The target was a SUKH-3 domain containing protein from Actinomycetes.

Target sequence: MGIFPDEVDRVLREAGWTPGRQVNAEPWLAAFEAEGLLRNPVVSAFLTEFGGLAVNISGPGISRAREPFEFNPMLCLGEGDRFLEWGEEIKKSIFPVGVHDEGRFFLGVDERGELYLVETWVASFGRMPEAMSNLILGVQATVIDNGST

Starting binder sequence: MSKPALKKYIASASMAYRAVFDEYRGQRFPEGDIPRLLTAFREIGPEARALGDKIFIRDARNYIALLEAQ

The predicted pose of the binder on its target:
């Protein structure tokens, strides 16, 4: 579904997105298959539509500052083990899709379209398309507690 | 230290780093936070190495480098 709130739509279009955008995701998918990850239709569609976009935003957000991000999976090279290990931990197939806040966080998407910050912890923006709004509008991601207290 | 305990420790340390950084919006850390956070990440490295955890070894090194650049 390509319907976003007006401000989110504007930001995406300024970054080069239009509804129906298609780019060649094969190099990204192949690179991380070489690191042991498995592609799936949801991640393939995400990268086909949004791969290559760089969003340069700043300023106050809804619950935290809006930070720039880039849907370039190649910026996650060498981190496939992180995505595999967190995927096993939270029982998801998380695939790298880029970086947030100038590379301070990795971004991942799972088989249900849930968008994550991936670090020494993992946090969720929710599922697409609402996750895109949360990312762009500055909603703080929810840290996933995957262990007992 | 067990791996689950180390995961909680490094998650706590990284969140503490991020909270200070977010408050300052990319500005320099307050002087007093640097030694505390450095101590935490320097403790993580040997524990991660003892467990053979390449991800946490890499993370500890990265955070130490970021803190030392302040």
């Amino acid at each position: 579904m390509g319907i976003f709130p007006d401000e989110v739509d504007r930001v995406l279009r300024e970054a080069g997105w239009t509804p129906g955008r298609q780019v060649n995701a094969e190099p990204w998918l192949a690179a991380f298959e070489a690191e042991g990850l498995l592609r799936n239709p949801v991640v393939s569609a995400f990268l086909t539509e949004f791969g290559g976009l760089a969003v340069n935003i700043s300023g106050p957000g809804i619950s935290r500052a809006r930070e720039p991000f880039e849907f370039n999976p190649m910026l996650c090279l060498g981190e496939g083990d992180r995505f595999l290990e967190w995927g096993e931990e939270i029982k998801k197939s998380i695939f790298p899709v880029g970086v947030h806040d100038e590379g301070r966080f990795f971004l991942g998407v799972d088989e249900r379209g849930e968008l994550y910050l991936v670090e020494t912890w993992v946090a969720s923006f929710g599922r697409m398309p609402e996750a895109m709004s949360n990312l762009i509008l500055g909603v703080q991601a929810t840290v996933i507690d995957n262990g007992s207290t | 230290m067990s791996k689950p305990a180390l995961k909680k420790y490094i998650a706590s340390a990284s969140m503490a780093y991020r909270a200070v950084f977010d408050e300052y919006r990319g500005q320099r850390f307050p002087e007093g936070d640097i030694p505390r956070l450095l101590t935490a990440f320097r403790e993580i490295g040997p524990e991660a190495r003892a467990l053979g955890d390449k991800i946490f070894i890499r993370d500890a090194r990265n955070y130490i480098a970021l803190l030392e650049a302040q």

All structures here were modeled, and every effect on binding is a prediction drawn from them, not a measurement.

## Mutant 1: R58K

R58, on binder helix 3, formed salt bridges with target E79 and D81 while lying near the like charge of target R82. The calculation strongly disfavored lysine here, and the starting design remained the current lead. The mutant could not be docked reliably. Since the charge was preserved, the likely loss was arginine's reach and its broad guanidinium group, which can span neighboring carboxylates.

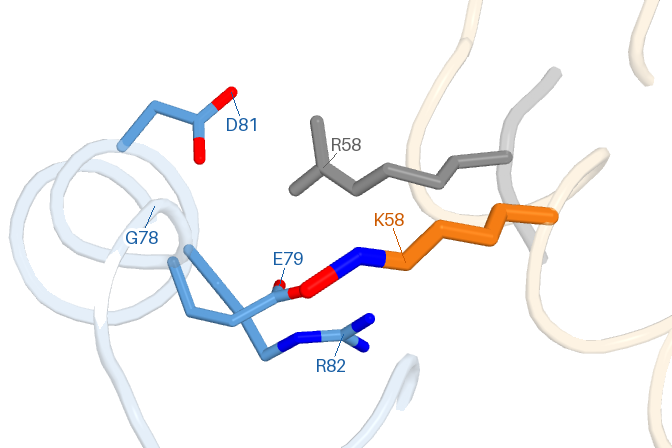
R58K beside target G78, E79, D81 and R82, with the old side chain in gray, the new one in orange and target residues in blue. Dashes in these pictures mark polar contacts in a single prediction; a bond that most other predictions lack is treated as absent in the text.

## Mutant 2: R49E+N62K

Neither R49 on binder helix 2 nor N62 on helix 3 touched the target consistently. The pair of edits was favored by the calculation, and both were carried forward. E49 still had no lasting partner, but K62 formed a salt bridge with target E119, rested against target R104 and hydrogen-bonded to its backbone. Binder R18 also gained contact with target W121. These contacts pointed to N62K as the likelier contributor, although neither edit was tested alone.

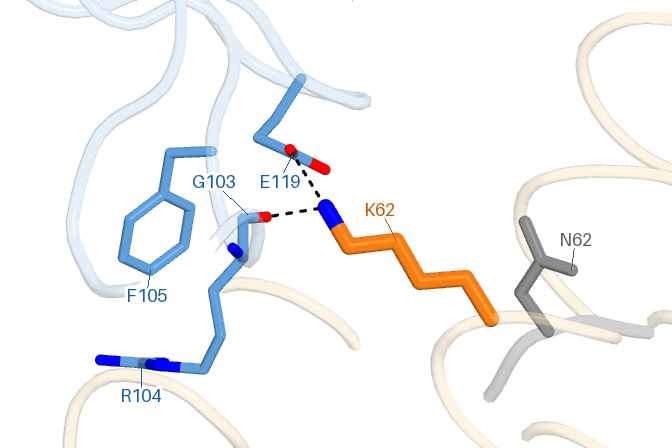
N62K with target G103, R104, F105 and E119.

## Mutant 3: D59N

On binder helix 3, D59 paired with target R82 and lay against T120, close to the acidic E119. Swapping it for the matching amide was heavily disfavored, and no dependable binding mode emerged. Asparagine is nearly the same size, so the attraction to R82 probably mattered more than any relief from repulsion by E119.

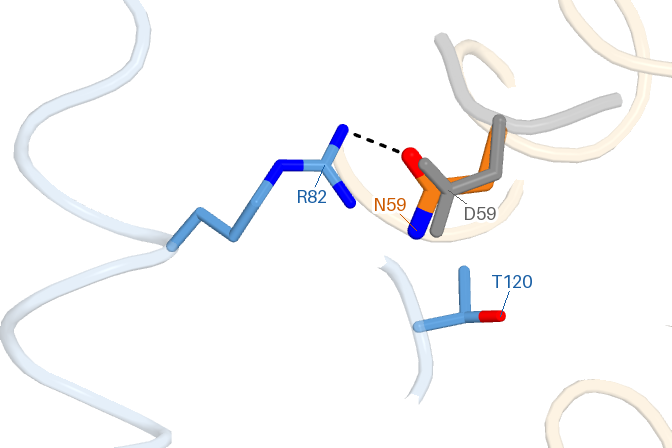
D59N with target R82 and T120.

## Mutant 4: K8R

K8, on binder helix 1, touched S148 near the target's C terminus. The calculation disfavored arginine, and the current lead kept its lysine. R8 still touched S148, while binder D53 now lay near the like charge of target E85. That repulsion may have contributed, but the local contacts offered no clear explanation.

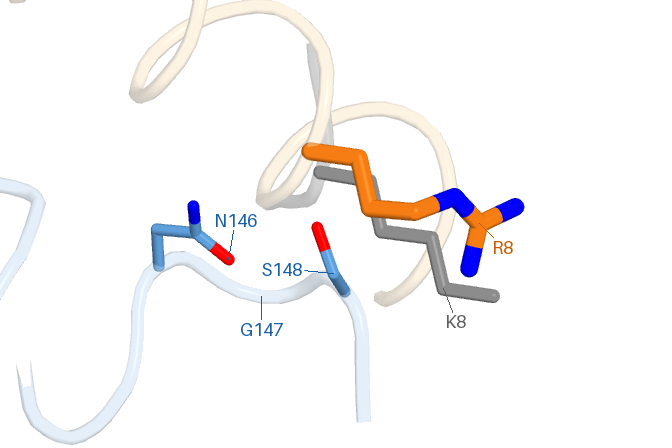
K8R alongside target N146, G147 and S148.

## Mutant 5: F21P

The ring of F21, late in binder helix 1, leaned on target R104. Proline was disfavored by a wide margin and left the binder's placement uncertain. Besides removing the ring, it removed a backbone hydrogen-bond donor, which may have distorted the helix.

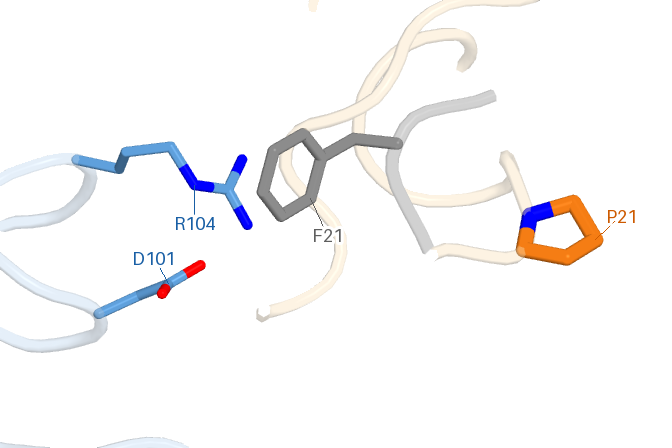
F21P laid onto the earlier design's pose, near target D101 and R104.

## Mutant 6: R58Q

In the current lead, binder R58 lay against target E79 and bridged it and D81. Glutamine at this position was strongly disfavored by the calculation. No trustworthy complex was obtained, plausibly because a shorter, neutral amide could not replace the ionic pairing with this acidic patch.

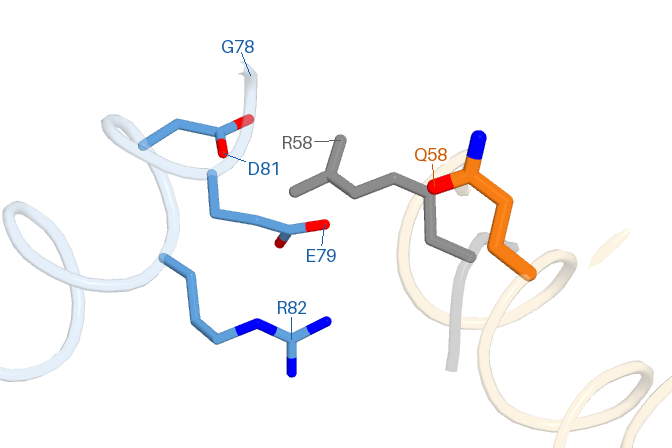
R58Q with target G78, E79, D81 and R82.

## Mutant 7: L66E

L66, toward the end of binder helix 3, made a nonpolar contact with target R104. The calculation came out heavily against glutamate, even though E66 kept the contact and added a salt bridge to R104. The contacts therefore did not explain the result. One possibility was that stripping water from the carboxylate cost more than the ion pair returned; another was that leucine helped hold the binder's helices together.

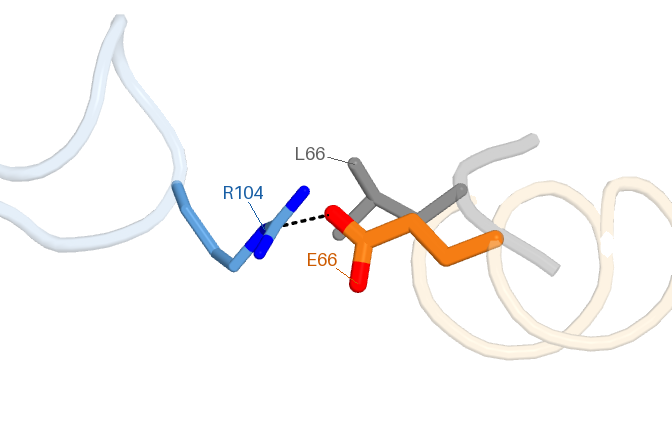
L66E next to target R104.

## Mutant 8: R58K

The lysine edit recurred, now on the R49E+N62K background, where binder R58 still engaged target E79 and D81. Again it was strongly disfavored. K58 kept a salt bridge to E79 but lost D81, and binder R18 and K62 stopped packing against target W121 and R104, respectively. This supported the inference that lysine could not span the acidic patch as arginine did.

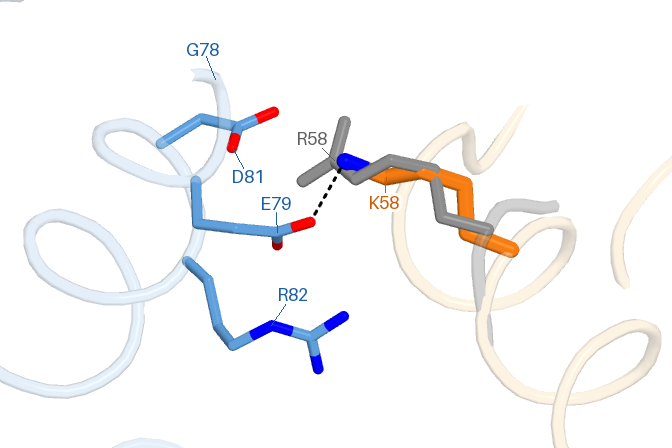
R58K with target G78, E79, D81 and R82.

## Mutant 9: R18W

R18, on binder helix 1, rested against the target's aromatic F105 and W121. The calculation favored tryptophan, and this mutant became the current lead. W18 settled against target R104, which also gained a salt bridge from binder D22. In exchange, binder F21 and K62 lost their contacts with R104, and binder D53 came near target E85. A neutral indole probably suited this spot because it could lie against R104 without bringing another positive charge close.

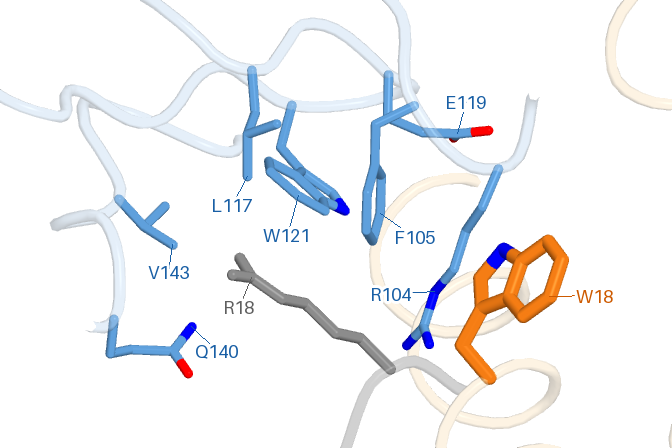
R18W among target residues including R104, F105, E119 and W121.

## Mutant 10: R58K+D59H

These neighbors on binder helix 3 held complementary charges, R58 pairing with target E79 and D81, and D59 with target R82. Changing both was sharply disfavored. The binder shifted: K58 bridged to D81, touched E79 and hydrogen-bonded to the backbone of target G78, while H59 met target T120 and gave up R82.

Binder W18, F21 and R25 gained contacts around target E102 and G103, but binder K3 lost target E85, and K7 lost target W86 and E89. The original charge pattern may have set the binder's register, although the effect of D59H could not be separated out.

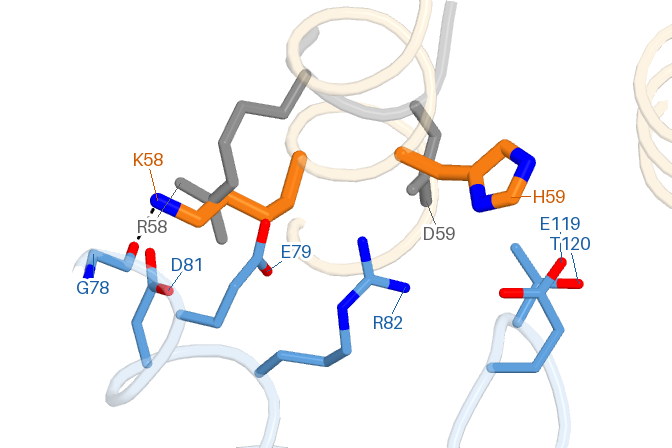
R58K+D59H with target G78, E79, D81, R82, E119 and T120.

## Mutant 11: K3N

K3, at the start of binder helix 1, formed a salt bridge with target E85. The calculation strongly disfavored asparagine and found no reliable placement for the mutant. Losing a positive charge beside the target's acidic helix was a plausible cause, though an effect on the binder's own helix was also possible.

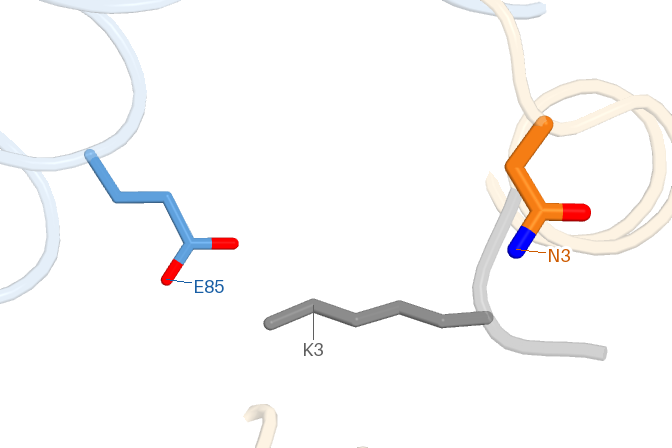
K3N superimposed on the earlier design's pose, near target E85.

## Mutant 12: I10Q

I10, on binder helix 1, sat against target T120. Glutamine proved heavily disfavored, with no well-defined complex to inspect. The branched hydrocarbon had probably supplied a snug, water-excluding contact that a flexible polar side chain could not reproduce.

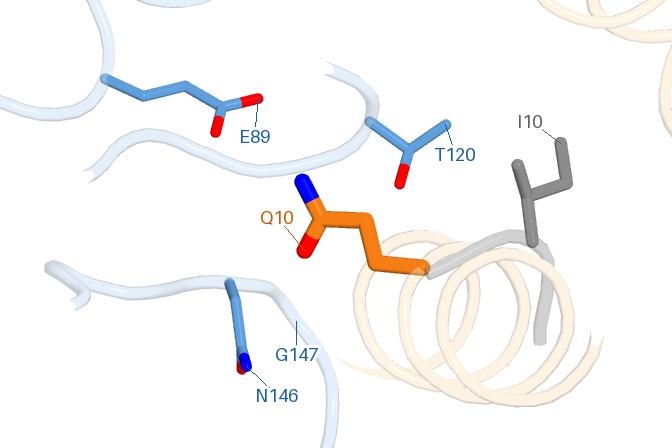
I10Q laid onto the earlier design's pose, with target E89, T120, N146 and G147.

## Mutant 13: F56K

F56, on binder helix 3, contacted the ring of target W86. Lysine was favored by the calculation and joined the current lead. K56 itself only grazed target E85. The gains appeared on helix 1, where binder K7 added a salt bridge to target D145 and contact with G147, and binder A11 reached target N146. Removing the bulky ring may have let helix 1 settle against the target's C-terminal stretch, and the added positive charge may have suited the acidic surroundings.

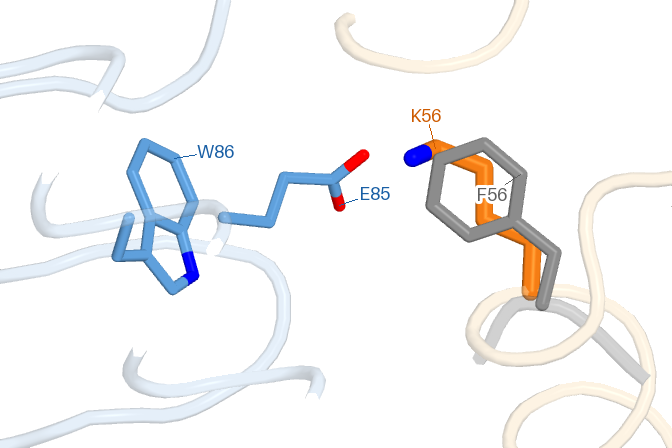
F56K with target E85 and W86.

## Mutant 14: R58P

Binder R58 had retained its salt bridges to target E79 and D81 in the current lead. Proline was disfavored by a large margin, and the model settled on no convincing arrangement. The edit removed the charged group and probably strained helix 3 as well.

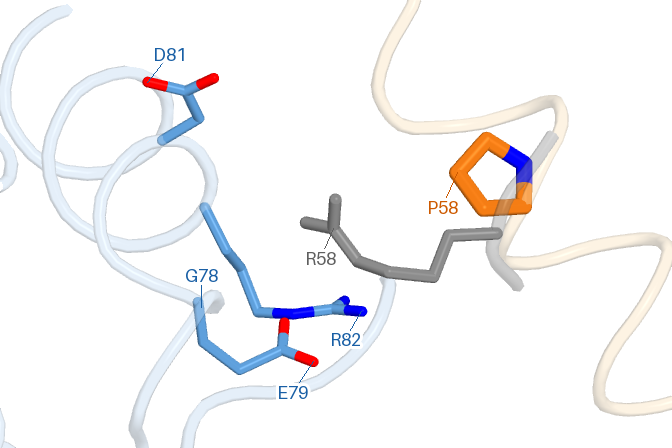
R58P with target G78, E79, D81 and R82.

## Mutant 15: S14E+I55R

S14 on binder helix 1 hydrogen-bonded to target T120, while I55 on helix 3 nestled among target D81, R82 and E85. The calculation strongly disfavored the combination and could not position it with confidence. Both edits put longer, charged side chains at close contacts, so crowding was plausible, but neither could be singled out.

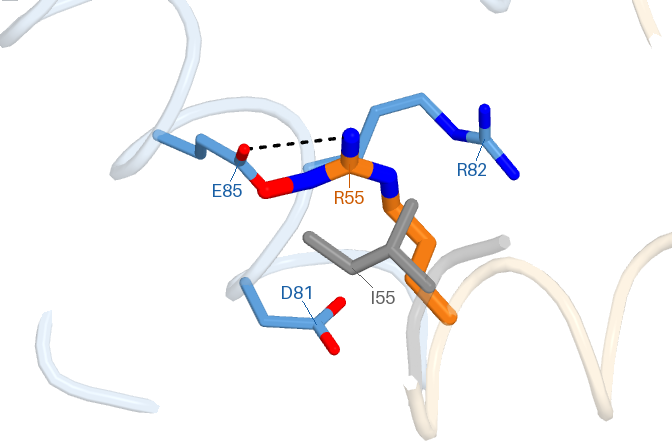
I55R with target D81, R82 and E85.

## Mutant 16: M15I

M15, on binder helix 1, lay against target W121. The calculation was essentially indifferent to isoleucine, and the edit was not carried forward. I15 kept the W121 contact, while binder A11 traded W121 for target T120. Either nonpolar side chain seemed able to cover this part of the ring.

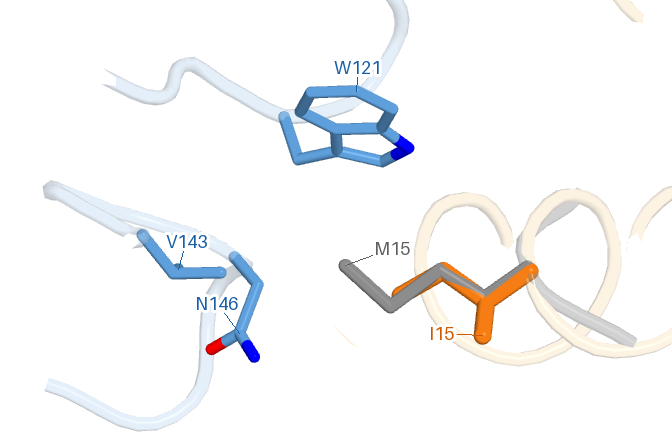
M15I with target W121, V143 and N146.

## Mutant 17: K62Y+Y63R

Both residues, on binder helix 3, engaged target E119, K62 through a salt bridge and Y63 through a hydrogen bond and close packing. The mutant was heavily disfavored. R63 took over the salt bridge and binder W18 gained a hydrogen bond to E119, but Y62 found no stable partner and binder A11 lost target W121. Keeping a positive charge near E119 was apparently not enough, though the cost of each edit remained unresolved.

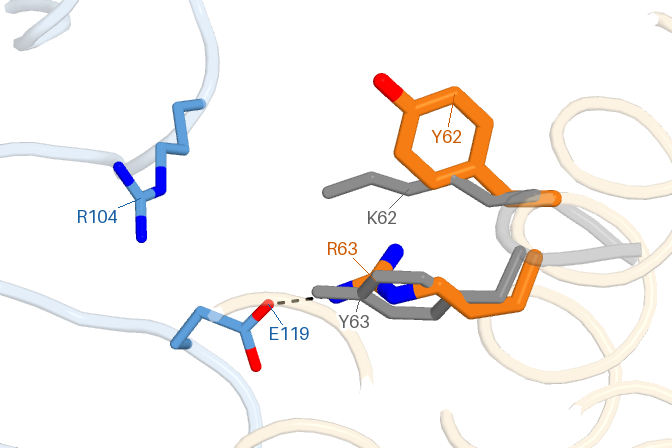
K62Y+Y63R with target R104 and E119.

## Mutant 18: K7F+I55R

K7 on binder helix 1 touched target W86 and G147 and formed salt bridges with E89 and D145; I55 on helix 3 contacted target D81, R82 and E85. The calculation strongly disfavored this pair of edits. R55 kept its neighbors and added salt bridges to D81 and E85, while F7 lay against target E85, W86, E89 and N146 with no ionic pairing.

Binder S14, M15 and F21 gained contacts, whereas K8 and A11 lost some. Losing the K7 salt bridges was a plausible cause, but I55R also appeared in mutant 15 and could have contributed to both outcomes.

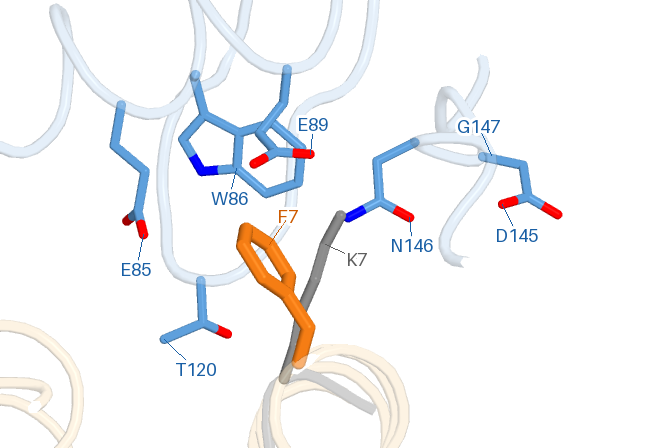
K7F among target residues including W86, E89, D145 and G147.

## Final design and target preferences

The best design overall was mutant 13, carrying R18W+R49E+F56K+N62K. The calculation strongly favored it over the start, and its interface was predicted with confidence.

Final binder sequence: MSKPALKKYIASASMAYWAVFDEYRGQRFPEGDIPRLLTAFREIGPEAEALGDKIKIRDARKYIALLEAQ

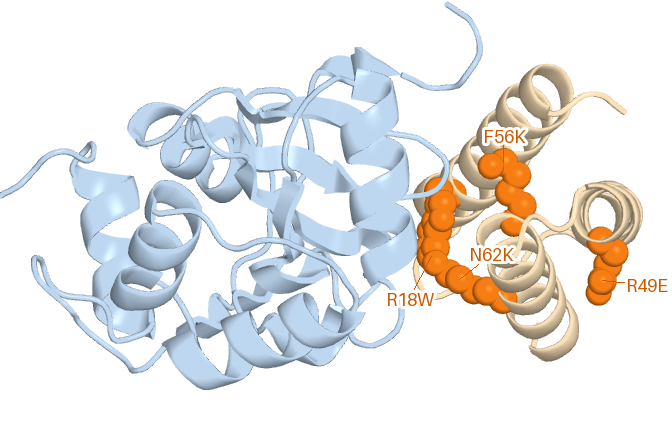
The whole final complex, with the target in pale blue, the binder in pale orange and side chains that differ from the start as orange spheres.

On binder helix 3, the predictions favored precisely matched charges: arginine at 58 for target E79 and D81, and aspartate at 59 for target R82. The preferred design also placed K62 and Y63 against target E119 and nonpolar I55 against the target helix, although these positions were only edited in pairs. At 56, lysine was preferred to phenylalanine.

On helix 1, the predictions favored lysine at 3, although its salt bridge was absent from the final model, and retained K7 beside target E89 and D145. Around target T120 and W121, the preferred design used nonpolar I10, small A11 and hydrogen-bonding S14, with methionine or isoleucine equally acceptable at 15. Tryptophan at 18 suited target R104 and F105, flanked by binder D22 pairing with target R64 and R104, and binder R25 with target E67 and D101.

The predictions argued against replacing binder R58 even with lysine, neutralizing D59 or K3, putting arginine at 8, making I10 or L66 polar, and placing proline in the contact helices. An added salt bridge alone did not guarantee better predicted binding.